Antibody Fv design against V/A-type ATPase subunit F

This site posed the problem of covering a largely nonpolar patch of strand and loop, with few side chains able to form hydrogen bonds, while accommodating the charges beside it. The target was subunit F of the V/A-type H+-transporting ATPase from Saccharopolyspora, possibly a single domain of it. All structures and all changes in binding were computed, not measured.

Target sequence: MGTVVAIGEWARVQGWGLVGVEIRGGEDAAAVQLSWDSLGDDVSVVILTPAAAEALDHRLDGSALPLVAVMPP

Starting Fv: VH: QVQLVQSGAEVKKPGSSVKVSCKASGYTFAVYAMHWVRQAPGQGLEWIGWIHAFFGEIEYNEKFKGKATITADESTNTAYMELSSLRSEDTAVYYCARDGLLSPLGYWGQGTLVTVSS VL: DIQMTQSPSTLSASVGDRVTITCRSSQSLSGSDGKNRLEWYQQKPGKAPKLLIYKADKLESGVPARFSGSGSGTEFTLTISSLQPDDFATYYCFQNSYYPYTFGQGTKVEVK

Structure prediction before any mutation:
Amino acid sequence: MGTVVAIGEWARVQGWGLVGVEIRGGEDAAAVQLSWDSLGDDVSVVILTPAAAEALDHRLDGSALPLVAVMPP
Amino acid sequence: QVQLVQSGAEVKKPGSSVKVSCKASGYTFAVYAMHWVRQAPGQGLEWIGWIHAFFGEIEYNEKFKGKATITADESTNTAYMELSSLRSEDTAVYYCARDGLLSPLGYWGQGTLVTVSS
Amino acid sequence: DIQMTQSPSTLSASVGDRVTITCRSSQSLSGSDGKNRLEWYQQKPGKAPKLLIYKADKLESGVPARFSGSGSGTEFTLTISSLQPDDFATYYCFQNSYYPYTFGQGTKVEVK
């Protein structure tokens, strides 16, 4: 099983840390893009806040790994 | 080649229940929300709710709480919606639709006509 | 609940006409992130709706370029620059900014 990473504003993603998910910075679009660009090849799933998904836009075209799950609003 | 295939039309009596299925293929079922939308004959569209299997979350339009129960079975990639205590005004076509990561409701099932009549 | 009101309810047009449909929301759809989560759907009799436009002005993949969307806040417009025979249908706006998500009542575009 690969690594699971969450990217987004802290208030929305911090709880994932309690279940062993790695939390990456994502308070604004620049932070989200840096966090996304630093993902290692071992990452299998990325959890995104809605704002983080918006900041990544076309980078989320659906056939590429890692799998992306966008949190509900 | 995302596909959503719904169960067939149903004719039901008032007071009974019905369970509509939506079998998904061509994508990872758990990571996209599945929505339910209805359309009464000759009428517009109404959003019922969604289920997101990965997050284990369900959201309902308050109007349909107590009427609709949304579930999913990840082992069969199938979403379900059960309607209880059927009345004639529940007669409608019911659609499932997959949420996108950035573009909602891009893929729709063919619809299931539920007819409630005595 | 946010009411979505479309105008006109019915529109008669000929092939080649420029068609404009308006959707007005009872509250601004520009959430805290400034994004208007407003979509346009096309529906033909006996068929499921088809997504045309999302986020007010973004064209869905595979949708002809004659369709465009615009607007923000409370007023949104779908435009078909040159109506084609395939475009006679009912059009719905849909907001997914606030629960419950709501559709407009629809605009039927029919042959003149």

Residues labelled HC or LC belong to the antibody's heavy or light chain, each numbered sequentially; residues described as their contacts belong to the target. At the start, HC F54 and HC F55 covered the strand surface around target I47 and A69, while LC R37 and LC K55 formed salt bridges with the target's helical E54. Each mutant was made from, and compared with, the best design so far, called the working design.

1. LC K35M left computed binding about the same. Lysine and methionine at this CDR-L1 position both only grazed E54, so the positive charge probably contributed little. The mutation was not kept.

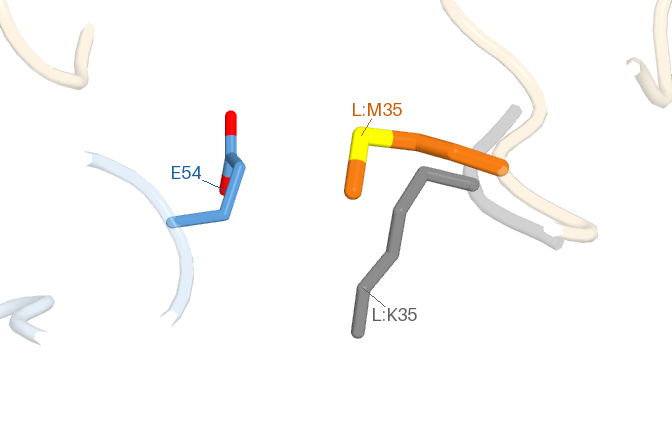
LC K35M near target E54, with the old side chain gray, the new one orange and target residues blue. The close-ups each come from a single predicted structure, whose polar contacts are dashed; the description keeps to bonds found in a majority of the models.

2. With HC H52L, computed binding fell sharply, and the mutant could not be placed on the target with confidence. This CDR-H2 histidine had made only glancing contact with V70, too little to explain so large a loss.

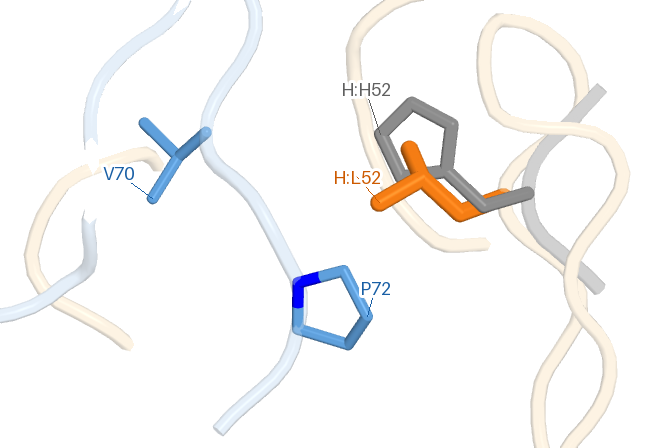
HC H52L with target V70 and P72.

3. LC G34V raised computed binding. The CDR-L1 glycine had no consistent contact, whereas valine packed against P50 in a helix and P73 at the end of the target chain. A small branched hydrocarbon plausibly suited these nonpolar proline rings. This mutant became the working design.

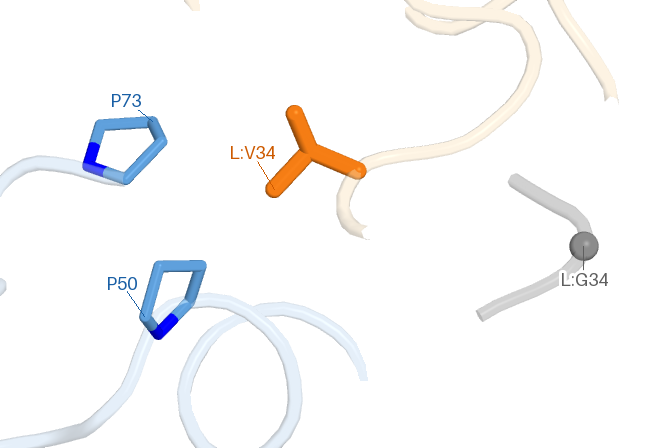
LC G34V with target P50 and P73, the old binder laid onto the new pose.

4. Computed binding went down with HC T28K + LC R37H. In CDR-H1, lysine lay against L67 as threonine had. In CDR-L1, histidine replaced arginine's salt bridge to E54 with a hydrogen bond. Losing that charge pairing was a plausible cost, but the two mutations were not separated.

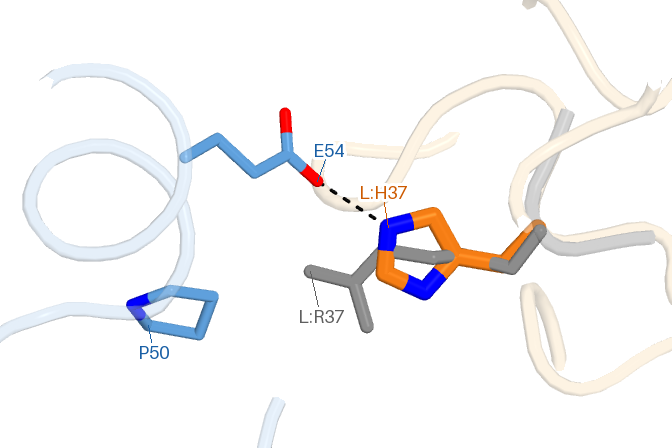
LC R37H with target P50 and E54.

5. LC Y99F lowered computed binding. The CDR-L3 tyrosine had only brushed P73; phenylalanine packed against it, but LC V34 lost its own contact there. The two side chains may have competed for the same proline.

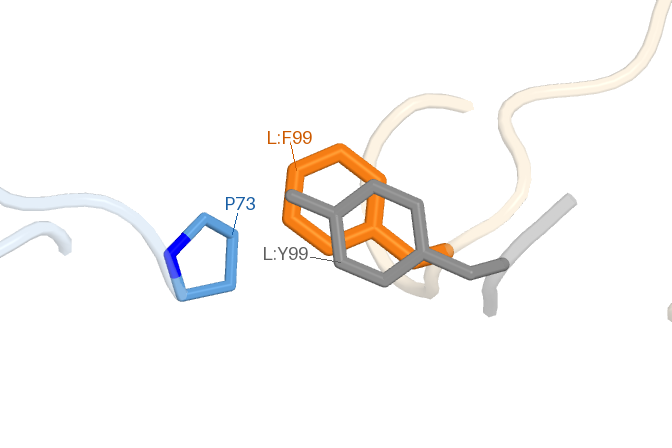
LC Y99F beside target P73.

6. HC F54L + HC L101K sent computed binding down. In CDR-H2, phenylalanine had covered V45, I47 and A69, while leucine merely skimmed A69. In CDR-H3, lysine retained leucine's contacts with L60, V68 and V70 and added a hydrogen bond to the V68 backbone. Reduced strand coverage or a charge in nonpolar surroundings could have outweighed that bond.

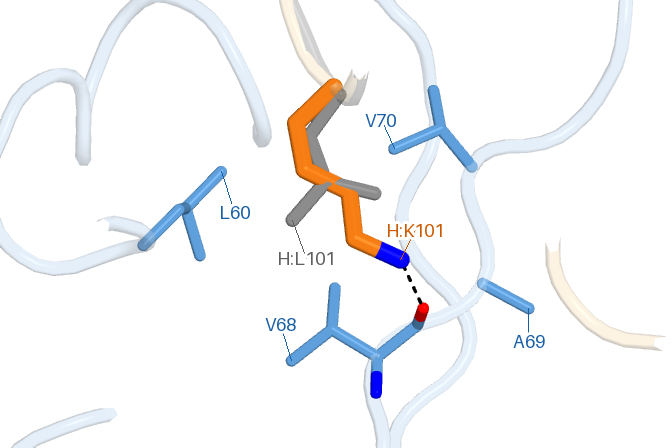
HC L101K with target L60, V68, A69 and V70.

7. HC F55Y caused a large drop in computed binding and left no reliable pose. The CDR-H2 phenylalanine had nestled among W16, I47, A69, V70, M71 and P72. Tyrosine adds only a hydroxyl, which suggested that this hydrophobic pocket lacked the room or the polar partner for one.

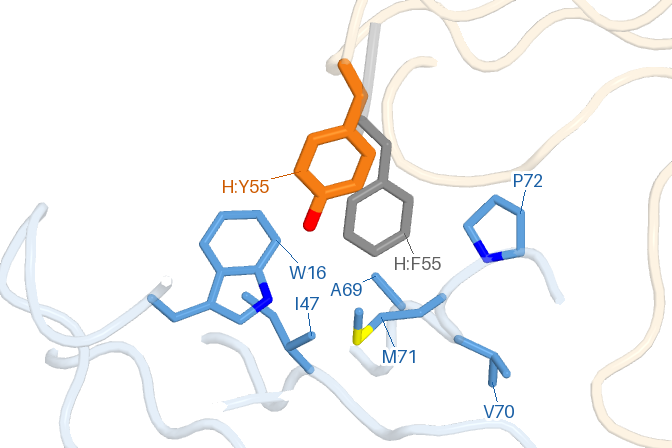
HC F55Y laid onto the earlier design's pose, with target W16, I47, A69, V70, M71 and P72.

8. For HC F54A + HC L102Y, computed binding went far down, with no dependable pose. Alanine removed the ring that had covered V45, I47 and A69, while tyrosine added bulk where the CDR-H3 leucine had met A53, E54 and D57. Either change could have been responsible.

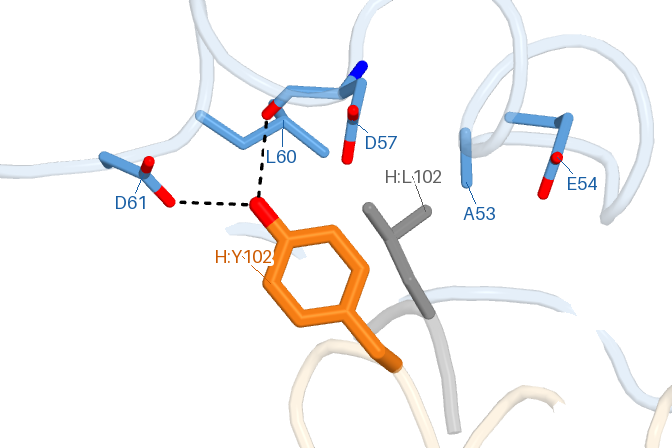
HC L102Y with target A53, E54, D57, L60 and D61.

9. HC F55A cut computed binding steeply, and the mutant's placement was uncertain. A methyl group presumably left most of the pocket between W16, I47 and M71 empty, giving up the broad contact that phenylalanine had supplied.

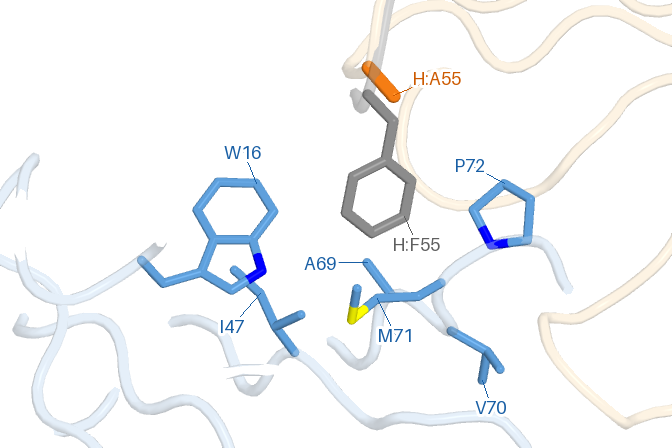
HC F55A laid onto the earlier design's pose, with target W16, I47, A69, V70, M71 and P72.

10. Computed binding plunged with HC H52V, and no trustworthy pose emerged. As with leucine, histidine's faint contact with V70 did not account for the result. An indirect effect on the loop carrying HC F54 and HC F55 was possible.

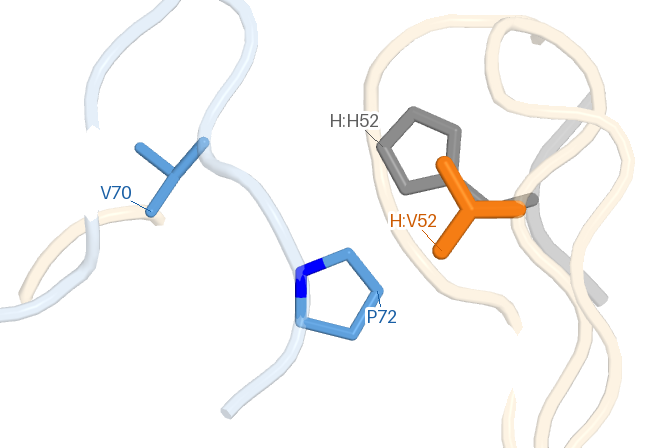
HC H52V with target V70 and P72.

11. LC Y101N made no appreciable difference to computed binding. The CDR-L3 tyrosine had just reached P73, and asparagine made no lasting contact, so the ring seemed dispensable. The working design stayed as it was.

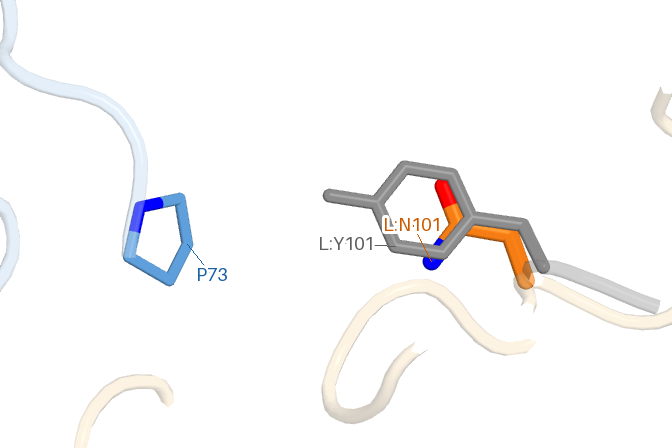
LC Y101N near target P73.

12. HC F55L brought computed binding down. Leucine still met W16, I47, A69 and M71 but no longer reached V70 or P72. HC V31 and HC F54 also lost A69, although LC Y99 gained packing on P73. The loss was milder than with alanine or tyrosine, consistent with a pocket that favored a large, wholly nonpolar side chain.

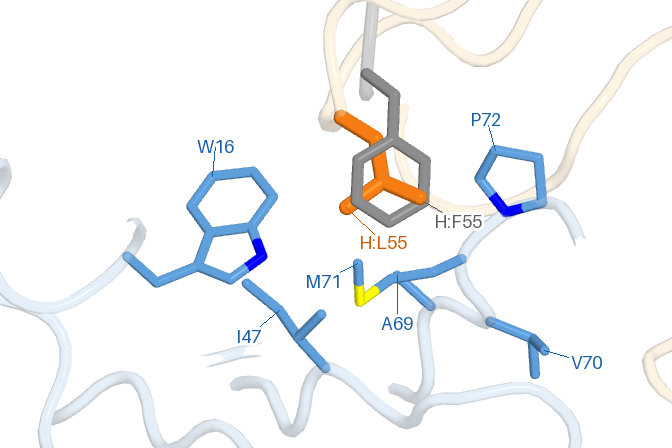
HC F55L with target W16, I47, A69, V70, M71 and P72.

13. Under HC V31S + HC L101Y, computed binding declined and the pose shifted. The CDR-H1 serine exchanged valine's packing on A69 for hydrogen bonds to the backbone of V68 and V70. Tyrosine left leucine's site by L60, V68 and V70 to pack on A53 and E54 and hydrogen-bond to D57. HC Y32 and HC H52 gained contacts with V70, the latter also with P72, but HC T28 lost L67, HC F55 lost V70 and HC L102 lost A53. The new contacts apparently did not repay the disturbed packing, though neither mutation could be singled out.

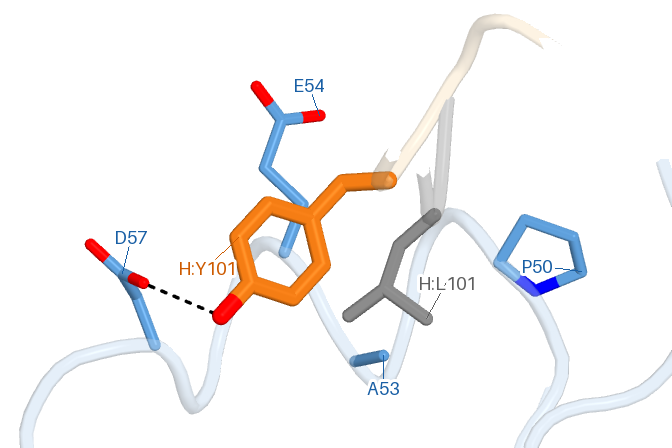
HC L101Y with target P50, A53, E54 and D57, the old binder laid onto the new pose.

14. Computed binding held roughly level with HC L101F. Phenylalanine kept leucine's contact with V70 but gave up L60 and V68. The position seemed to accept either hydrophobic shape, and leucine was retained.

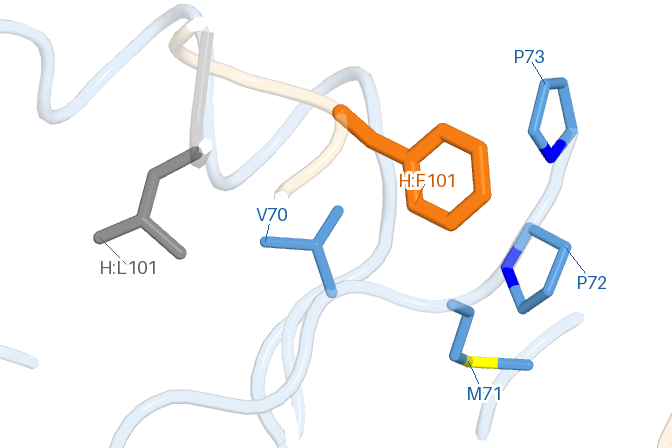
HC L101F with target V70, M71, P72 and P73, the old binder laid onto the new pose.

15. HC A33Y drove computed binding up. The CDR-H1 alanine had made no regular contact; tyrosine packed on P72 and hydrogen-bonded to the V70 backbone. Aromatic rings pair well with proline, and the backbone offered a polar partner amid nonpolar side chains, which probably explained the fit. The mutation joined LC G34V in the working design.

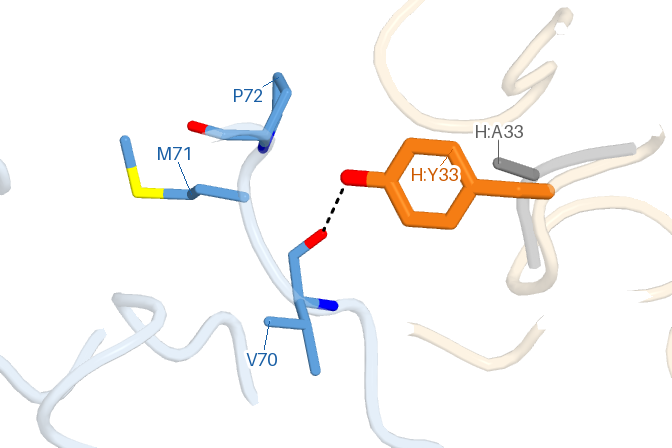
HC A33Y with target V70, M71 and P72.

16. HC Y33Q took computed binding far down. Glutamine lost the bond to V70 and scarcely reached P72. Hydrogen-bonding ability alone was apparently insufficient without tyrosine's reach and rigid ring.

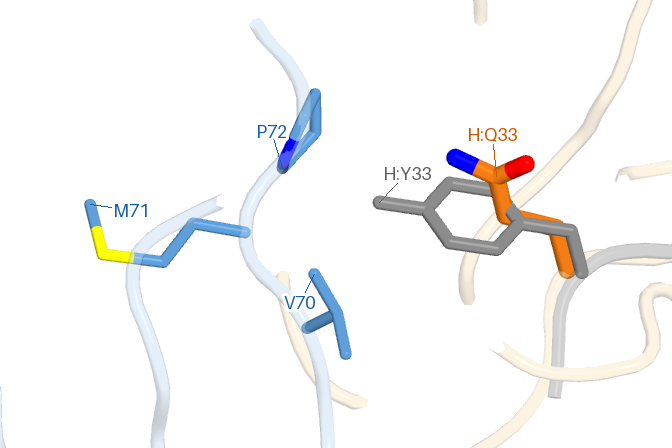
HC Y33Q with target V70, M71 and P72.

17. A steep fall in computed binding followed HC T28L. Leucine packed against L67 just as threonine had, so the contacts offered no explanation. A more hydrophobic side chain did not help here despite its hydrophobic neighbor.

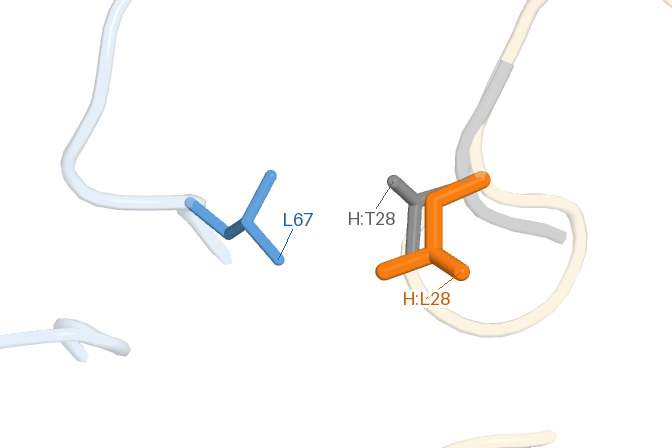
HC T28L beside target L67.

18. With HC H52I + LC D33E, computed binding went up. Isoleucine lost histidine's light contacts with A69 and V70, while HC E57 gained packing on P72. In CDR-L1, aspartate had lacked a stable contact, but the longer glutamate formed a salt bridge with R12 and packed on P50, despite lying near the like-charged E9. That bridge was a plausible source of the gain, though neither mutation was tested alone. Why isoleucine was tolerated when leucine and valine were not remained unclear; those mutants had lacked both HC Y33 and LC E33. Both mutations were kept.

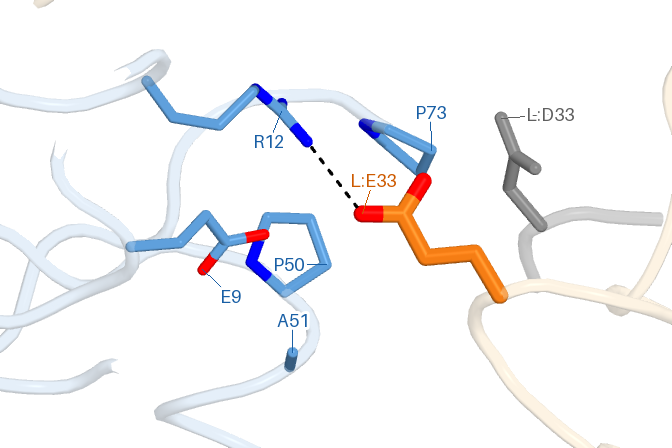
LC D33E with target E9, R12, P50, A51 and P73.

The best design overall carried HC A33Y + HC H52I + LC D33E + LC G34V. Its computed binding was far above that of the start, and its interface was predicted with moderate confidence.

Final Fv: VH: QVQLVQSGAEVKKPGSSVKVSCKASGYTFAVYYMHWVRQAPGQGLEWIGWIIAFFGEIEYNEKFKGKATITADESTNTAYMELSSLRSEDTAVYYCARDGLLSPLGYWGQGTLVTVSS VL: DIQMTQSPSTLSASVGDRVTITCRSSQSLSGSEVKNRLEWYQQKPGKAPKLLIYKADKLESGVPARFSGSGSGTEFTLTISSLQPDDFATYYCFQNSYYPYTFGQGTKVEVK

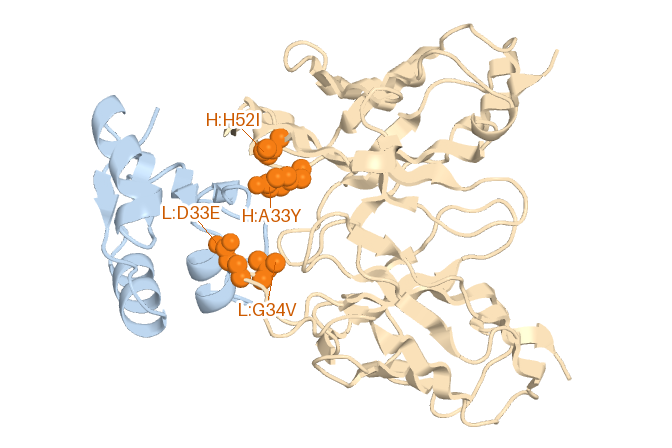
The whole final complex, with the target pale blue, the binder pale orange and side chains that differ from the start as orange spheres.

The predictions favored a hydrophobic core: phenylalanine at HC 55 in the pocket by W16, I47 and M71, with HC F54 beside it over V45, I47 and A69, though the latter was only changed in pairs. They also favored tyrosine at HC 33, joining P72 packing to a V70 backbone bond, and a nonpolar leucine or phenylalanine at HC 101. At the rim, the favored design placed positive LC R37 and LC K55 against E54, the lysine also reaching D57, and a long acidic side chain at LC 33 against R12. Valine at LC 34 helped when introduced, although its proline contacts were absent from the final model.

The predictions argued against shrinking HC F55 or giving it a hydroxyl, and against glutamine at HC 33, leucine at HC 28 and phenylalanine at LC 99. HC 52 called for caution, since leucine and valine alone fared badly and isoleucine was seen only with other changes. Added hydrogen bonds accompanied a predicted gain when packing grew with them, but not when existing hydrophobic contact was given up.